Minibinder design against a Branchiostoma LRR protein

The target is a disease resistance R13L4/SHOC-2-like LRR domain-containing protein from Branchiostoma, possibly just one domain of it.

Target sequence: MSYRRHLRLRLENDPKNGGRKKLKLVGKDLSGGLPYDLFDLSELEVLELSPERQSCLLYRLEKLPKEIGRLVNLKVLMLDTNELRELPAELSNLRHLERLALSNNRLKTLPQDFSDLKSLQSLHLVNNQFEEFPLEVCYLECLTFLDVSDNKLTSLPEEISYMGRLETFLLFFNELRSLPDRICKMKTLKTLWLGKNKLTTLPKHFGRLKDLDWGYRQHSSNIDGNPLRKPPLEVCRRGPMDIARYFAMKEGWKDGDPDSDYEETQERDQEEDERKATRHTHNGHV

Starting binder sequence: MTEKEKKEKLIKILEELEEDLAEIFRWYAYNHNSPDINLKEEFEVTELYREIKELKEAVEEMI

Every structure and outcome here is a computed prediction, with no measurement of binding behind it.

The first design makes Glu42Tyr and Lys53Arg in the binder's second helix. Glu42 sits near the like-charged target Asp147, while Lys53 hydrogen-bonds to target Asn127 and forms a salt bridge with Asp150. Once both mutations are made, the predicted interaction is strengthened, and this design becomes the reference. Tyr42 hydrogen-bonds to Asp147 and rests against target Leu170 and Phe172; the binder's Arg53 keeps the lysine's contacts. Replacing repulsion with a hydrogen bond probably helps, though the mutations are not tested separately.

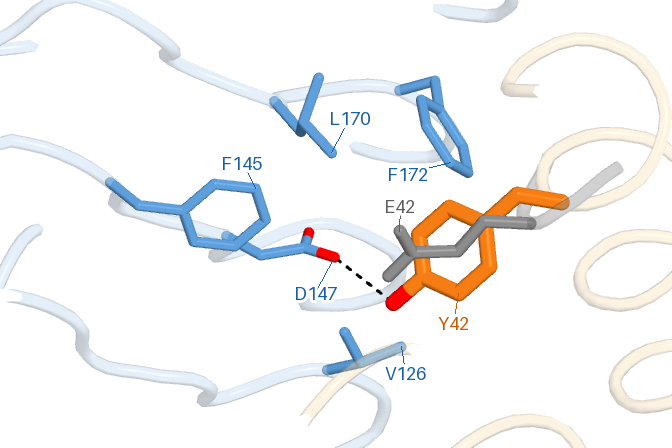
Glu42Tyr near target Asp147, Leu170 and Phe172, with the old side chain gray, the new one orange and target residues blue. Throughout, dashed lines are the polar contacts of just the one model drawn; some don't hold up in repeat predictions, and the text doesn't count them.

The next design combines Glu23Tyr and Arg50Leu. Glu23, in the first helix, has no stable contact, while Arg50 pairs with target Asp150 and lies against Phe173. The predicted verdict is a loss. Tyr23 reaches target Arg53, and Leu50 touches both of the arginine's partners but cannot form its salt bridge, a likely cost.

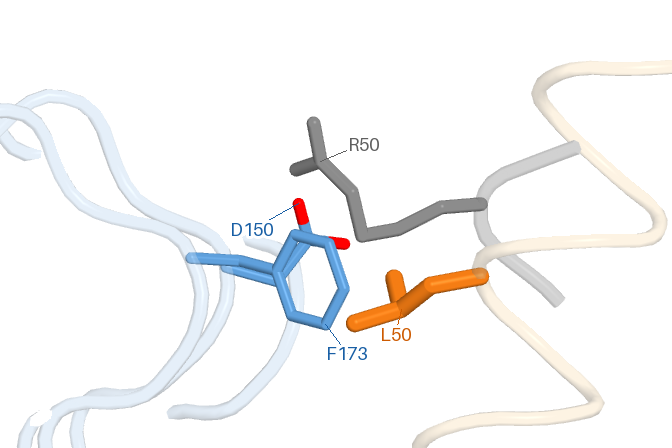
Arg50Leu beside target Asp150 and Phe173.

Asp20His, Ala22Val and Arg50Gln come next. Asp20 forms a salt bridge with target Arg53, Ala22 touches target Thr81, and Arg50 pairs with Asp150. This variant's modelled interaction loses strength against the reference. It cannot be placed reliably on the target, so its contacts offer no explanation, although removing both salt bridges may contribute.

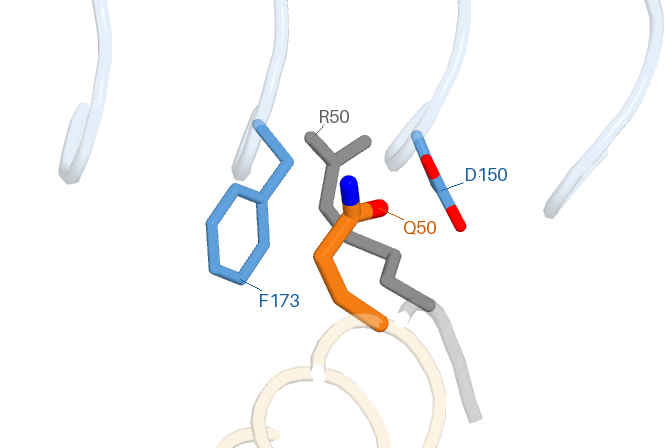
Arg50Gln beside target Asp150 and Phe173.

Another design makes Arg26Asn in the first helix and His32Val in the loop. Arg26 pairs with target Asp80 and contacts Ser50, Pro51 and Met78; His32 lies against target Ser122, His124 and Phe145. The result is predicted to be a better binder and becomes the reference. Asn26 hydrogen-bonds to Ser50 and Asp80, while Val32 keeps the histidine's neighbors and adds target Arg99. Compact side chains may fit here well enough to outweigh the lost salt bridge.

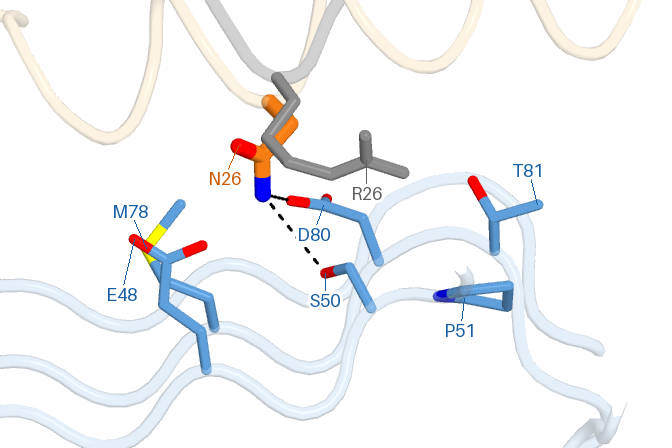
Arg26Asn among target Ser50, Pro51, Met78 and Asp80.

Glu19Val and Glu47Gln each remove a negative charge. Glu19 only grazes target Arg53, Leu58 and Arg60, and Glu47 touches target Phe173. Under these mutations, predicted affinity holds steady, and the reference stays. Val19 meets target Glu52 and Arg53, and Gln47 keeps Phe173. Small gains may be offset by contacts lost at the binder's Phe25 and Tyr30.

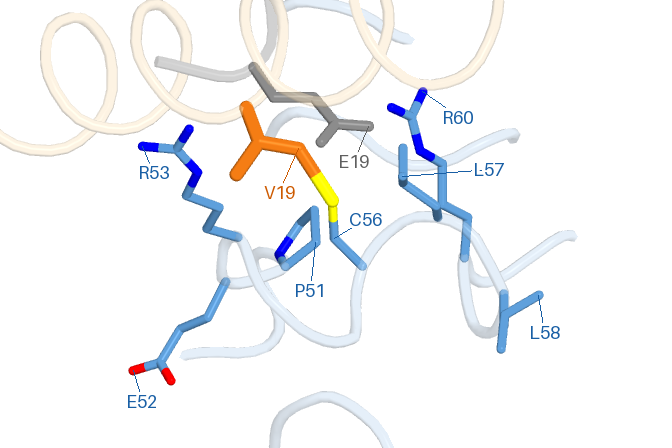
Glu19Val near target Glu52, Arg53, Leu58 and Arg60.

The next mutations are Glu23Arg, Tyr30Asp and Glu47Asp. Glu23 now contacts target Arg53, and Glu47 touches Phe173. Tyr30 hydrogen-bonds to target Asp14, Asn17 and Lys22, binds Arg99 through a backbone hydrogen bond, and covers Val46, Glu48, Val76 and Met78. Once these are made, the predicted interaction is severely undermined. No dependable bound structure emerges. Tyr30Asp is the leading suspect, since it removes a well-packed ring and would put negative charge near Asp14 and Glu48.

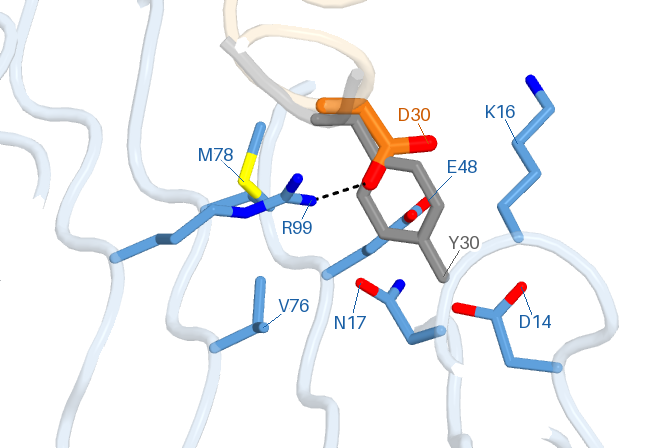
Tyr30Asp among target Asp14, Asn17, Glu48, Val76 and Met78.

Glu19Phe, Thr46Val and Glu47Lys are then tried together. Glu19 brushes the target around Arg53, while Thr46 and Glu47 touch target Phe172 and Phe173, respectively. The computed verdict is a gain, and all three enter the reference. Phe19 spreads across target Pro51, Glu52, Arg53, Leu58 and Arg60. Val46 adds target Val126, and Lys47 keeps Phe173. The ring covers more surface than valine did at position 19, a plausible reason, though the other mutations may contribute.

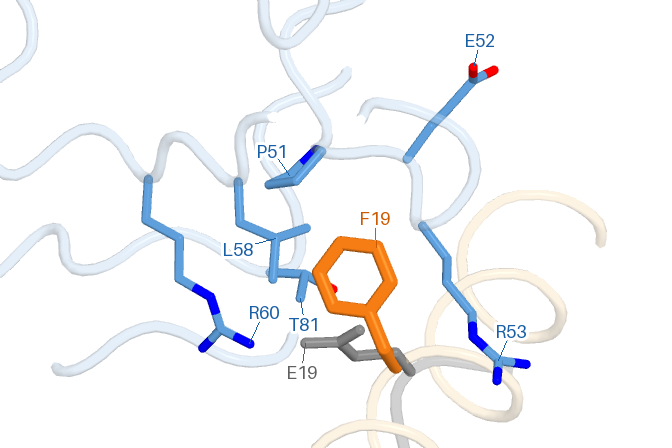
Glu19Phe against target Pro51, Glu52, Arg53, Leu58 and Arg60.

Glu16Leu, Asp20Glu and Phe25Met all fall in the first helix. Glu16 skims target Arg53, Asp20 forms a salt bridge with it, and Phe25 rests on target Asn104. This variant's predicted interaction gains strength, making it the reference. Leu16 only brushes target Gln54, Glu20 has no lasting contact, and Met25 settles on target Val126. Elsewhere, binder Phe19, Tyr42 and Tyr49 gain contacts with target Gln54, Trp193 and Asn104, respectively. Flexible methionine may let the helices seat better, but its share is unknown.

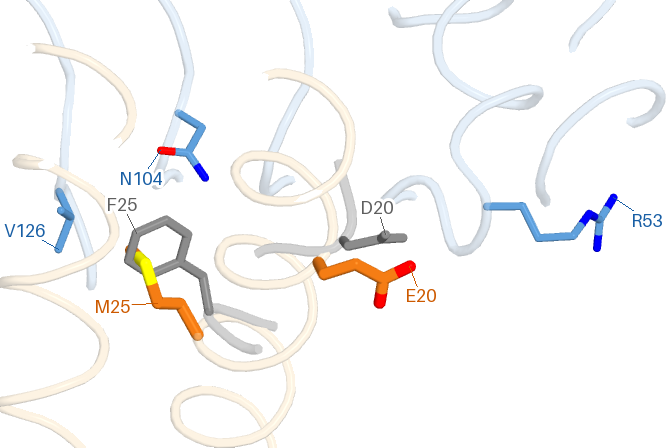
Phe25Met and Asp20Glu with target Arg53, Asn104 and Val126.

The following design makes Glu23Trp, Leu39His and Arg50Tyr. Glu23 lies at the fringe of target Pro51 and Glu52, Leu39 rests on target Thr191, and Arg50 still pairs with Asp150. This is predicted to be a much poorer binder than the reference. Its placement is too uncertain to read contacts from. Losing the Arg50 salt bridge fits both earlier replacements there, but the bulky tryptophan or polar histidine could also matter.

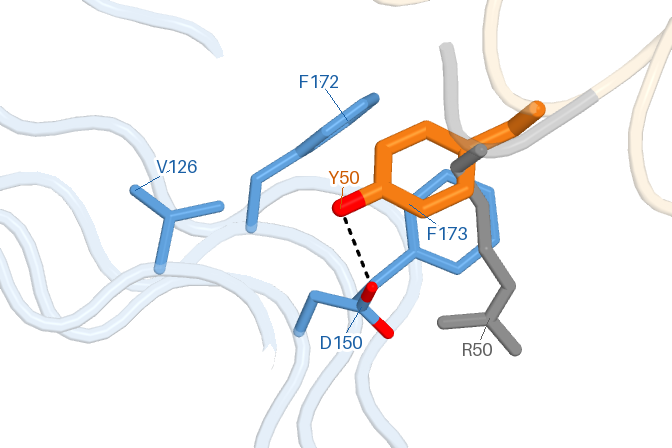
Arg50Tyr near target Asp150, Phe172 and Phe173.

Phe19Asn is next paired with Glu20Asp. Phe19 now covers target Pro51 through Gln54 and Leu57, while Glu20 has no regular partner. Under this pair, predicted affinity goes down. Asn19 hydrogen-bonds to target Arg60, and Asp20 restores the salt bridge with target Arg53. These polar contacts apparently cannot make up for the ring's packing.

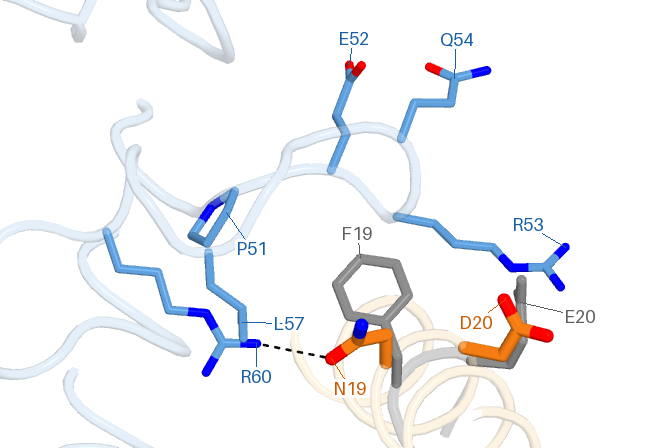
Phe19Asn and Glu20Asp near target Pro51, Arg53, Leu57 and Arg60.

Another design carries Phe19Tyr, Ala22Ile and Phe43His. Phe19 covers the same patch, Ala22 grazes target Thr81 and Asn104, and Phe43 sits against target Phe172, Trp193 and Asn222. Once all three are made, the modelled interaction is greatly weakened. Tyr19 loses Pro51 and Glu52, Ile22 presses on Thr81, and His43 keeps its neighbors. Binder Asn26 and Tyr30 each lose a hydrogen bond. Added bulk may displace the first helix, and histidine may suit the aromatic patch less well.

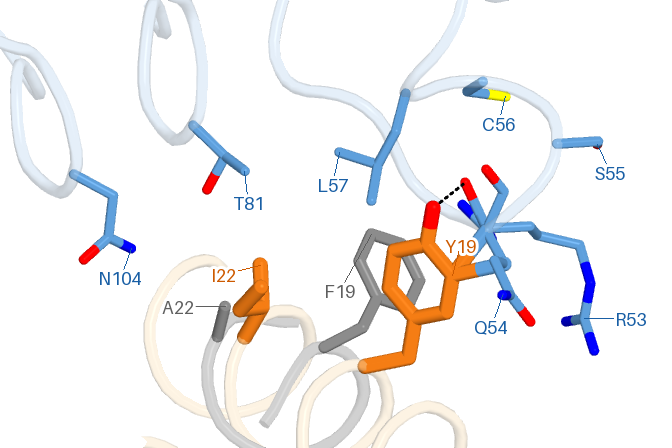
Phe19Tyr and Ala22Ile near target Arg53, Gln54, Leu57 and Thr81.

Val32Leu, Tyr42Glu and Glu54Ile follow. Val32 fits against target Arg99, His124 and Phe145, Tyr42 bonds to Asp147 and touches Leu170 and Trp193, and binder Glu54 has no consistent contact. The predicted verdict is a large loss. Leu32 keeps only Phe145, Glu42 again faces the like charge of Asp147, and Ile54 gains no partner. Renewed repulsion and a poorer loop fit probably both count.

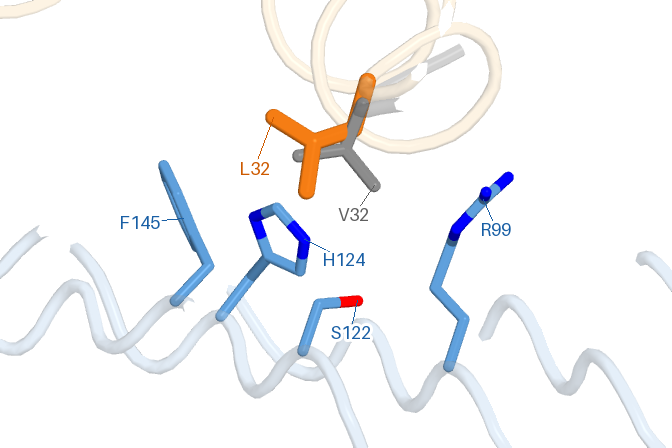
Val32Leu near target Arg99, Ser122, His124 and Phe145.

The next design joins Phe19Asn with Tyr49His. Phe19 lies on the target's Pro51 loop, and Tyr49 both packs against and hydrogen-bonds to target Asn104 and Asn127. This variant's computed interaction loses strength against the reference. Asn19 only skims target Arg53 and Arg60, and the shorter His49 scarcely reaches the asparagines. A new salt bridge from binder Glu20 to target Arg53 seems unable to compensate.

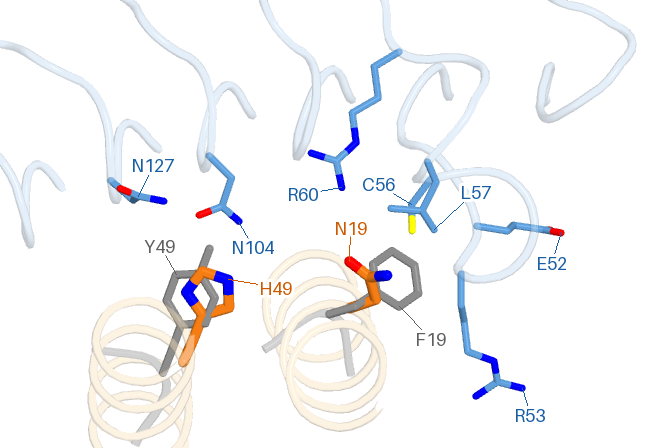
Phe19Asn and Tyr49His with target Arg53, Arg60, Asn104 and Asn127.

Glu15Ala and Phe19Ala shorten two side chains. Glu15 just reaches target Gln54, while Phe19 spans Pro51 through Gln54 and Leu57. The result is predicted to be a poorer binder. Ala15 makes no stable contact, and Ala19 keeps only Gln54 and Leu57. Since Glu15 touched so little, the missing ring is the likelier cause.

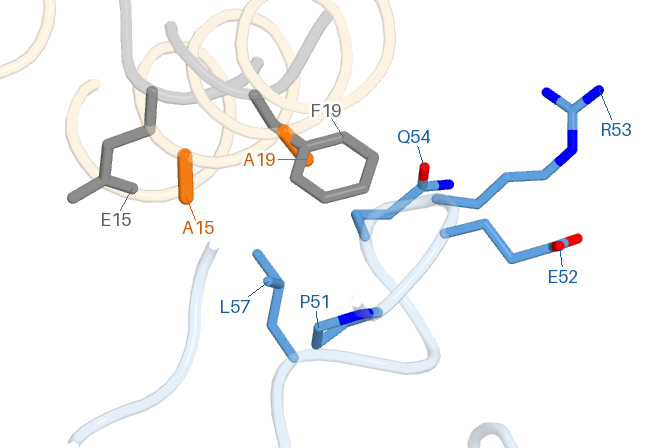
Phe19Ala and Glu15Ala near target Pro51, Glu52, Arg53, Gln54 and Leu57.

The best design overall is the reference reached with Glu16Leu, Asp20Glu and Phe25Met. It also carries Glu19Phe, Arg26Asn, His32Val, Glu42Tyr, Thr46Val, Glu47Lys and Lys53Arg. Its interface is modelled with confidence, and it is predicted to bind far better than the start.

Final binder sequence: MTEKEKKEKLIKILELLEFELAEIMNWYAYNVNSPDINLKEYFEVVKLYREIRELKEAVEEMI

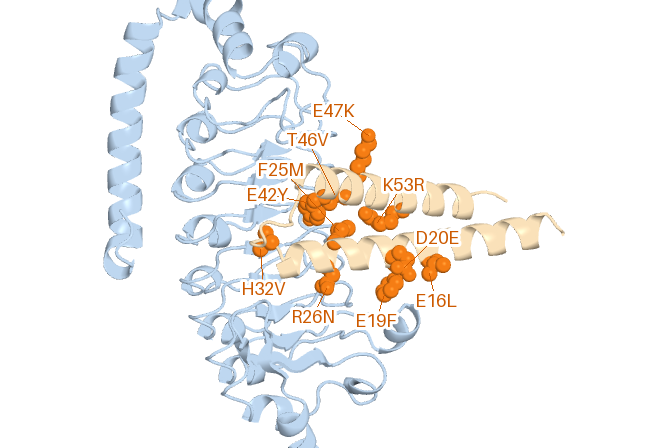
The final complex, with the target pale blue, the binder pale orange and side chains that differ from the start as orange spheres.

Because mutations always came in groups, preferences at single positions are inferences. In the binder's first helix and loop, the predictions favor phenylalanine at 19 on the target's Pro51 loop, methionine at 25 on Val126, asparagine at 26 bonding to Ser50, tyrosine at 30 for both packing and hydrogen bonds, and a compact valine at 32 by His124 and Phe145.

In the second helix, they favor leucine at 39 on target Thr191, tyrosine at 42 bonding to Asp147, phenylalanine at 43 against Phe172 and Trp193, tyrosine at 49 reaching Asn104 and Asn127, and positive charges at 50 and 53 for Asp150. They disfavor acids at binder positions 30 and 42, neutral replacements for Arg50, larger side chains at 22, and giving up the ring at 19 for a salt bridge at 20.